The site on NosL, a copper-binding lipoprotein from Stutzerimonas stutzeri, posed a problem of mixed chemistry. Its loops presented methionine, cysteine and other hydrophobic side chains alongside acidic residues and exposed backbone, with glutamine-bearing helices next to them. A binder had to cover the greasy parts while accommodating the polar groups between them.

Target sequence: CGEKEEVQQSLEPVAFHDSDECHVCGMIITDFPGPKGQAVEKRGVKKFCSTAEMLGWWLQPENRLLDAKLYVHDMGRSVWEKPDDGHLIDATSAYYVVGTSLKGAMGASLASFAEEQDAKALAGMHGGRVLRFEEIDQALLQEAASMQHGGMHDHAPNGAHNAHAGH

The starting design was a helical minibinder of 78 residues that met NosL mainly through its second and third helices.

Starting sequence: MSDRELADEIIRLLEREIRLLDRYGPDYATDEALRFAFALYMPAFLNLGPRNFERVRRVMRRFYRKYRRLARERRRRQ

Folding the sequences together gives this model.
Amino acid sequence: CGEKEEVQQSLEPVAFHDSDECHVCGMIITDFPGPKGQAVEKRGVKKFCSTAEMLGWWLQPENRLLDAKLYVHDMGRSVWEKPDDGHLIDATSAYYVVGTSLKGAMGASLASFAEEQDAKALAGMHGGRVLRFEEIDQALLQEAASMQHGGMHDHAPNGAHNAHAGH
Amino acid sequence: MSDRELADEIIRLLEREIRLLDRYGPDYATDEALRFAFALYMPAFLNLGPRNFERVRRVMRRFYRKYRRLARERRRRQ
Repeated sequence: CGEKEEVQQSLEPVAFHDSDECHVCGMIITDFPGPKGQAVEKRGVKKFCSTAEMLGWWLQPENRLLDAKLYVHDMGRSVWEKPDDGHLIDATSAYYVVGTSLKGAMGASLASFAEEQDAKALAGMHGGRVLRFEEIDQALLQEAASMQHGGMHDHAPNGAHNAHAGH
Repeated sequence: MSDRELADEIIRLLEREIRLLDRYGPDYATDEALRFAFALYMPAFLNLGPRNFERVRRVMRRFYRKYRRLARERRRRQ
């Protein structure tokens, strides 16, 4: 009676596998440091290589209608270079640090924590400010992304400046 | 700048990156090349409507598939 395929039956988070691709960018999630995200639905799981991508995805109006549970890594119990899938927490209850010097996938990632004190400790050591899930909106994500790469529009002419020591 | 114009510009820059990967191979598959591609991609994700974002996303996936293969090759040469 319970020999169903690997259907996601509960709202529990799942591990990230080395072949998993980000729902937004299509990149291999485990290629990057920093906290990851997942949206767990009854029919499957969408996985994200950064919290910024998952939150940006969730803030789109069509995605707010999904019956999904959102998870992010607790970086209070993880190493930045390889987050621990054993410590995935409810994204809506987590604390986030924006503006930190630590780099994740896509550069600007929001570090996520189960405990406010851990978020404050990271902000004290690496900069940034602590936010709640409800305080993260599209404008915040756009600002965070802009600060990450400053001057992109003006920088990118004339060949491979980004690959080699330029002149 | 309209959504379409922004998407077109980002696609143009990403396609140039793909051509550089094609021309220079592993030597171009650096952390800097990847960061540049991300710097183009995140604004697209956050600002474009779904149709124009999907256009950018397809090109970004082409870039990343080539980049990943070449970056692995680059690391083996070291």

Each trial was compared with the parent, meaning the best design up to that point. All structures and binding effects were computed rather than measured, and may be mistaken.

## Trial 1: D31E

D31E left predicted binding unchanged. Binder Asp31, in helix 2, had no lasting contact with NosL, and the longer glutamate found none either. The binder shifted, bringing its first helix to His161 and His164 in the target's C-terminal tail while its Met42 left target Met106. The parent was retained.

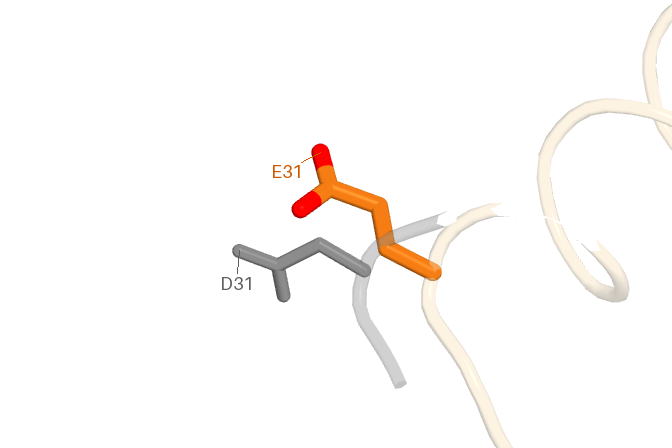
D31E is shown with the old side chain in gray and the new in orange, and no target residue (blue in the close-ups) lies near enough to be drawn. Here and below, any dashes link polar atoms that lie close in one sampled model; the description keeps to bonds found in a majority of the models.

## Trial 2: F38Q

F38Q was predicted to boost binding. From helix 2, binder Phe38 had rested against target Met27, Phe32 and Met106, whereas glutamine kept only Met106. Binder Asn47 also settled against target Gln142. The lost hydrophobic contacts did not explain the gain, though a slimmer, polar side chain may have fitted more easily beside the target's loops. F38Q was carried forward.

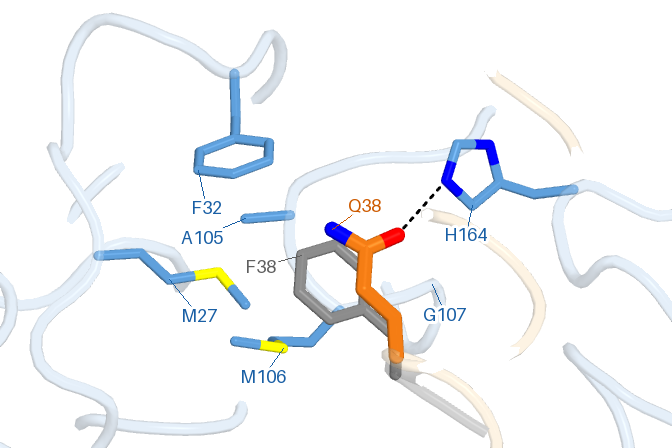
F38Q is shown with target Met27, Phe32, Ala105, Met106, Gly107 and His164.

## Trial 3: E32S and R68S

The variant with E32S and R68S underperformed in silico. Binder Arg68, in helix 3, had lain against target Ile28 and formed a salt bridge with target Asp31, and serine did neither. Binder Ser32, in helix 2, newly reached target His155, but the pose moved and binder Tyr64 lost its own hydrogen bond to target Asp31. Leaving that carboxylate without these partners was a plausible cause, although neither mutation was tested alone. Both were discarded.

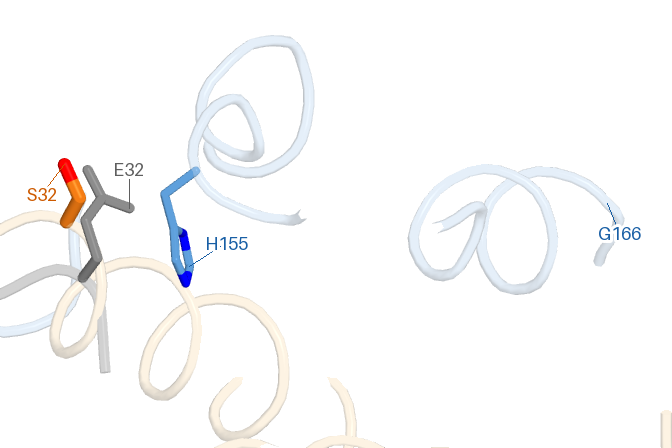
E32S is shown with target His155 and Gly166.

## Trial 4: A39P and Y67W

Combining A39P and Y67W made little difference to predicted binding. In helix 2, binder Ala39 had grazed target His149, and proline only brushed that residue and target Met106. Neither tyrosine nor tryptophan at position 67, in helix 3, engaged NosL steadily. As the binder moved, helix 1 gained contacts with the target's tail, while binder Met42 parted from target Glu53. The parent stayed.

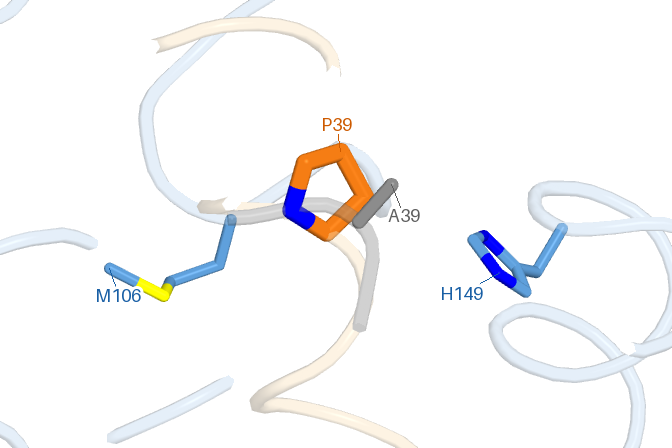
A39P is shown near target Met106 and His149, with the old binder laid onto the new pose.

## Trial 5: A39N

A39N was predicted to bind about as well as the parent. Where alanine had skimmed target His149, the asparagine amide made a hydrogen bond to target Gln148. The accompanying shift cost binder Arg68 its salt bridge and took binder Tyr64 off target Phe32, which may have offset the new bond. The mutation was not kept.

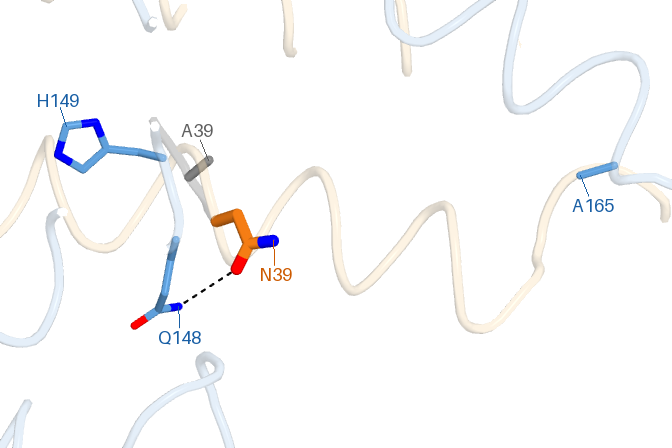
A39N appears beside target Gln148, His149 and Ala165.

## Trial 6: Y41F

With Y41F, predicted binding was greatly improved. Binder Tyr41, in helix 2, had touched target Cys25 and Met106 and hydrogen-bonded to the backbone of target Val24. Phenylalanine gave up that bond and nestled against all three residues.

The two side chains differ by a single hydroxyl. Burying a hydroxyl means stripping away its water, and in these largely nonpolar surroundings one hydrogen bond probably did not repay that cost. The gain came despite losses elsewhere, including the bond from binder Leu46's backbone to target Gln142. Y41F joined F38Q in the parent.

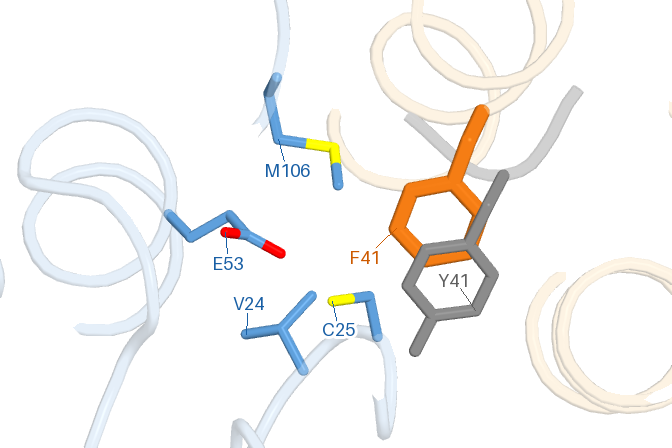
Y41F is shown among target Val24, Cys25, Glu53 and Met106.

## Trial 7: R75A

R75A had no appreciable effect on expected affinity. Neither arginine nor alanine held a target contact from this position, late in helix 3, so the charge appeared dispensable. The pose changed, adding contacts with the target's tail and separating binder Leu34 from target Phe32. The parent kept its arginine.

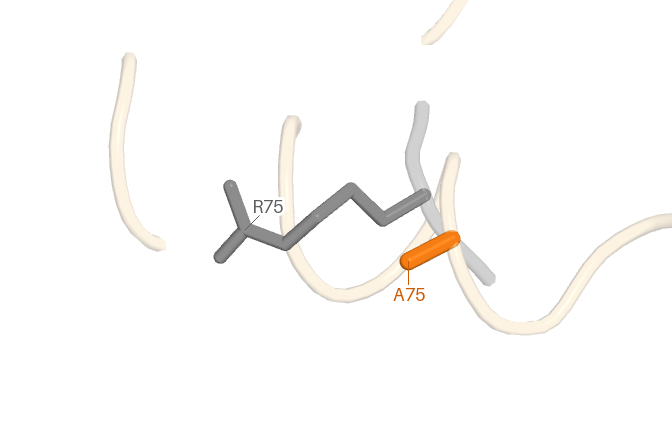
R75A is shown with no target residue close enough to be drawn.

## Trial 8: Y67W

On its own, Y67W left predicted binding where it was. The larger ring, like the tyrosine before it, found no stable partner on NosL. The contacts that did change involved the target's tail, such as binder Leu20 meeting target Ala163. The mutation was not adopted from this trial.

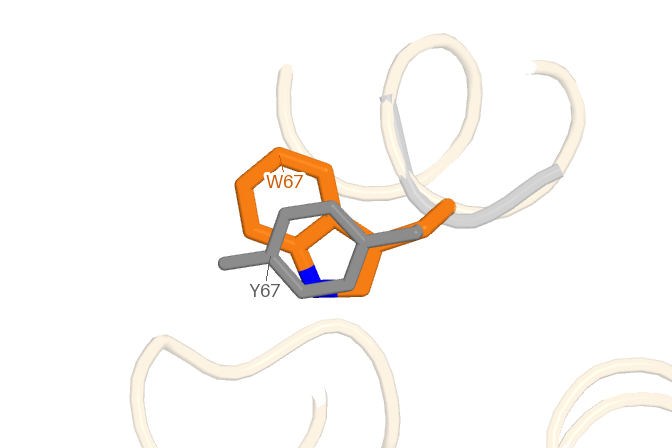
Y67W is shown without target residues, none being near enough to draw.

## Trial 9: L34I and Y67W

Together, L34I and Y67W were expected to enhance affinity. Binder Ile34, in helix 2, kept the contact that leucine had made with target Phe32, and binder Trp67 now reached the same ring from helix 3. Binder Gln38 and Met42 added contacts with target Met27 and Ala52, respectively, and binder Leu46 regained its backbone bond to target Gln142.

Since Y67W alone had been neutral, isoleucine made the difference in this setting, perhaps because its different branching let tryptophan approach. Whether it would have helped without tryptophan was not tested. Both mutations entered the parent.

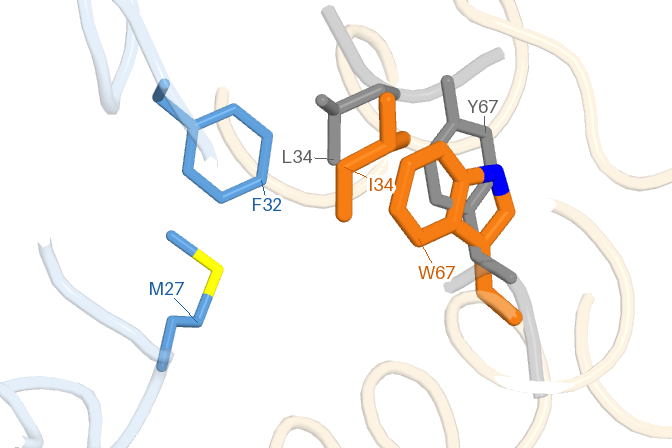
L34I and Y67W are shown with target Met27 and Phe32.

## Trial 10: Y28S

Y28S performed on a par with the parent in silico. Binder Tyr28, in the loop before helix 2, had no persistent contact in the parent, while serine touched target Gly159. The repositioned binder gained other tail contacts but lost those just acquired by its Gln38 and Met42. Tyrosine was retained.

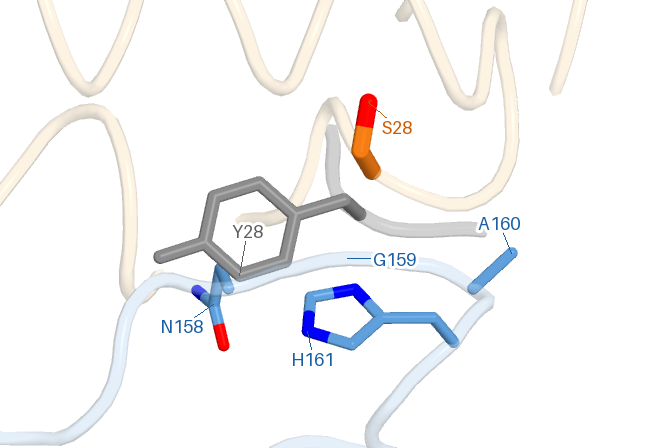
Y28S appears beside target Asn158, Gly159, Ala160 and His161.

## Trial 11: R35H

After R35H, predicted binding was essentially unchanged. Binder Arg35, in helix 2, had donated a hydrogen bond to the backbone of target Gly104, whereas the shorter histidine only grazed target Lys103. That bond seemed to be worth little, as is common when water can take a partner's place, although new tail contacts may have compensated. The mutation was set aside.

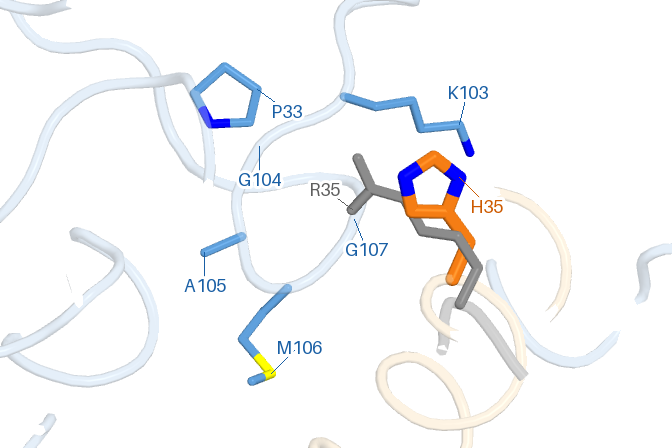
R35H is shown with target Pro33 and the stretch from Lys103 to Gly107.

## Trial 12: Y64V

Y64V was predicted to diminish binding. From helix 3, binder Tyr64 had covered target Met27, Ile28 and Phe32 and formed hydrogen bonds with the target's Ile28 backbone and Asp31. Valine kept only Met27, and binder Arg61 also lost its bond to the backbone of target Gly26. A short, branched, nonpolar side chain probably suited this partly polar surface poorly. The parent kept Tyr64.

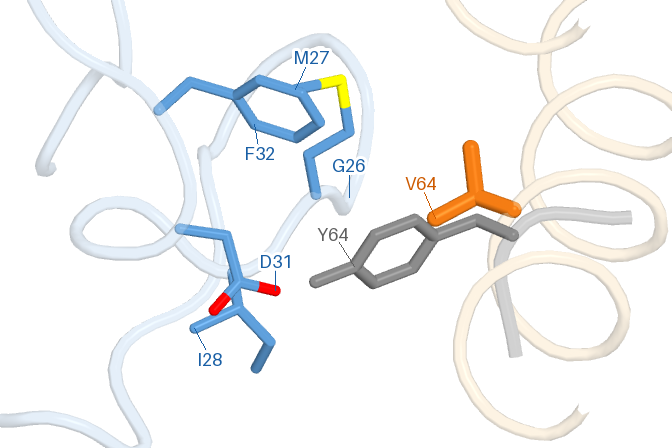
Y64V is shown with target Gly26, Met27, Ile28, Asp31 and Phe32.

## Trial 13: M60F

The M60F variant was predicted to bind slightly better. Binder Met60, in helix 3, had made only glancing contact with target Met27, while phenylalanine lay against both Cys25 and Met27 of the target. Aromatic rings associate well with sulfur-containing side chains, which may account for the small gain. Some neighboring contacts were lost, including binder Gln38 with target Met27 and binder Tyr64's packing against target Ile28. M60F was carried forward.

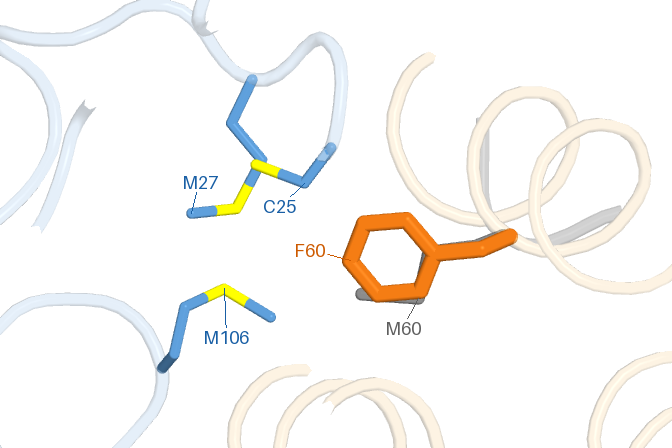
M60F appears among target Cys25, Met27 and Met106.

## Trial 14: R16Y

R16Y neither raised nor lowered expected affinity appreciably. Binder position 16, in helix 1, lacked a consistent target partner as either arginine or tyrosine. Elsewhere, binder Glu32 and Ala33 made backbone hydrogen bonds to target His153, and binder Arg35 released target Gly104. The parent was left as it was.

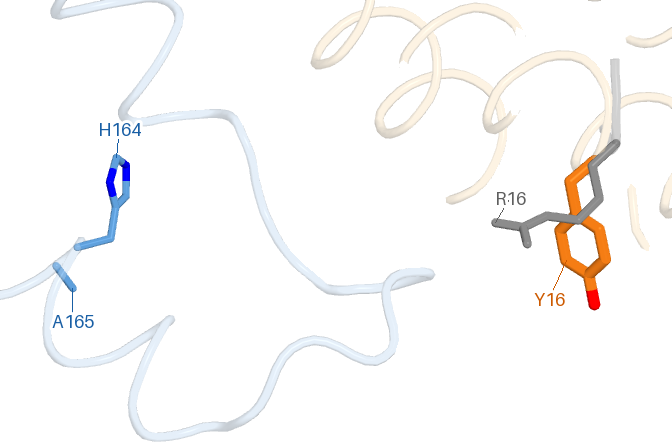
R16Y is shown with target His164 and Ala165.

## Trial 15: A33E

A33E roughly matched the parent in predicted binding. Binder Ala33, in helix 2, had not engaged NosL, and glutamate reached out to form a hydrogen bond with target His164. A bond to a probably mobile tail would be expected to yield little, and binder Arg35 and Arg68 each lost a contact. The mutation was not kept.

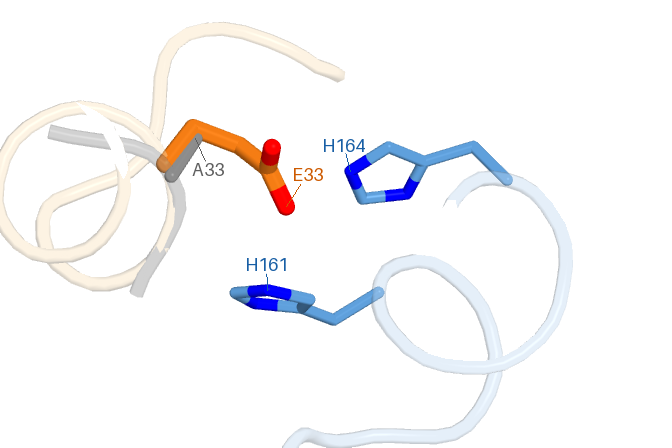
A33E appears beside target His161 and His164.

## Trial 16: E15R and I34L

Pairing E15R with I34L left predicted binding unchanged. The charge reversal in helix 1 involved no regular target contact before or after, and the restored leucine touched target Phe32 as isoleucine had. Binder Tyr64 lost its hydrogen bond to target Asp31 without an evident net penalty. Neither mutation was adopted.

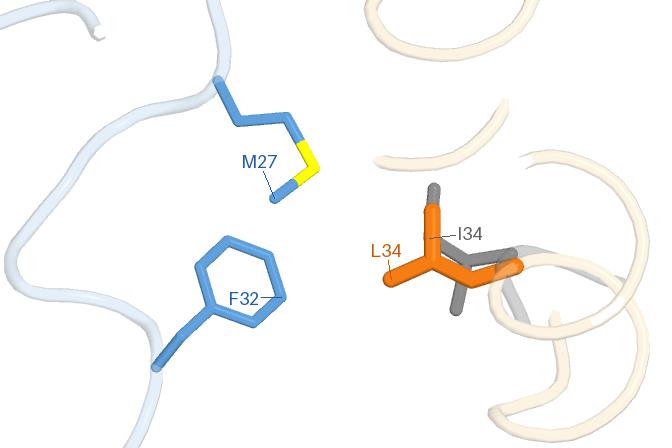
I34L is shown with target Met27 and Phe32.

## Trial 17: Y64E

Y64E came out about level with the parent in silico. Glutamate kept tyrosine's contact with target Met27 but lost both hydrogen bonds, and binder Arg68 lost its salt bridge to target Asp31. The binder also moved, laying helix 1 against target Met152.

The local contacts did not explain why glutamate was tolerated when valine was not. The new pose, the presence of binder Phe60 or glutamate's greater preference for helices may have compensated. Tyrosine stayed, although its hydrogen bonds appeared not to be essential.

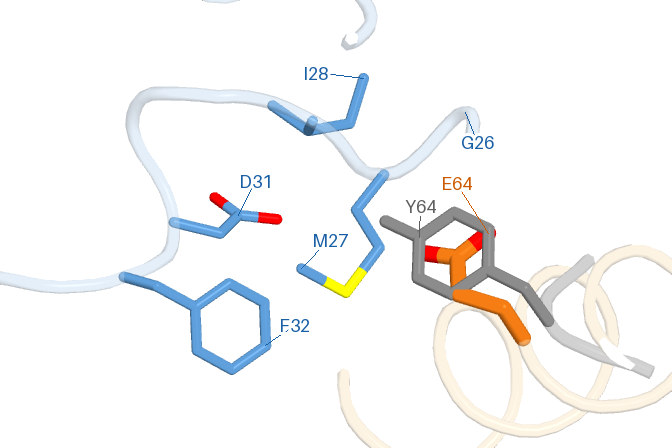
Y64E appears among target Gly26, Met27, Ile28, Asp31 and Phe32.

## Trial 18: I34L

I34L alone was predicted to bind much like the parent. Leucine again met target Phe32, but binder Trp67 lost contact with that ring. This fitted the idea that isoleucine helped position the tryptophan, yet its earlier advantage was not evident in a parent containing Phe60. Isoleucine remained.

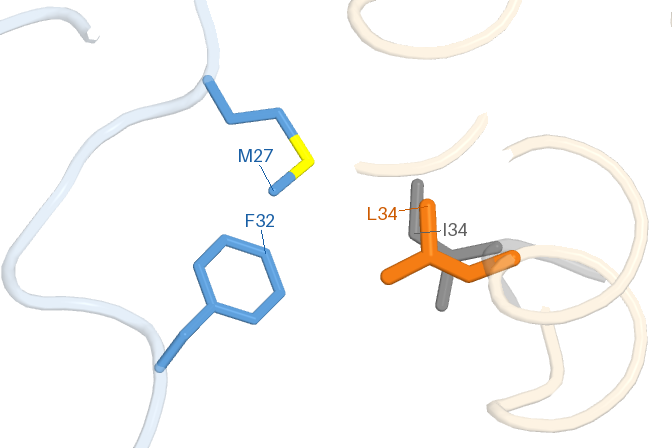
I34L appears beside target Met27 and Phe32.

## The resulting design

The best design came from trial 13 and carried L34I, F38Q, Y41F, M60F and Y67W. It was predicted to bind far better than the start, and its interface was modelled with confidence.

Final sequence: MSDRELADEIIRLLEREIRLLDRYGPDYATDEAIRFAQALFMPAFLNLGPRNFERVRRVFRRFYRKWRRLARERRRRQ

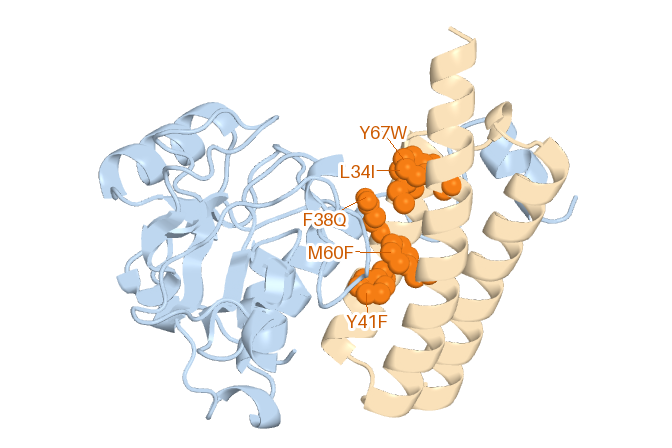
The whole final complex is shown with the target in pale blue, the binder in pale orange and the side chains that differ from the start as orange spheres.

The predictions favored nonpolar aromatic rings against the target's Val24, Cys25, Met27 and Met106. Phenylalanine at binder position 41 gave the largest gain, and another at 60 added a little. Position 38, however, did better with glutamine than with phenylalanine. Target Phe32 was covered by an aliphatic residue at binder position 34 and tryptophan at 67, with the preference for isoleucine over leucine depending on context.

Binder Met42, Phe45 and Leu46 supplied hydrophobic contact with the target's helices, while binder Asn47, Arg57 and Arg61 offered polar partners to target Gln142, the Val24 backbone and Glu21, respectively. None was varied, so their roles rested on the modelled structure alone. Near target Ile28 and Asp31, the predictions supported keeping binder Tyr64 and Arg68, although glutamate at 64 was tolerated.

The predictions argued against a ring hydroxyl at binder position 41, valine at 64, and serines at 32 and 68 together. Extra contacts with the target's histidine-rich tail came and went without a net reward. What they favored was a close fit of helices 2 and 3 to the target's sulfur-rich loops, with polar partners around the edge.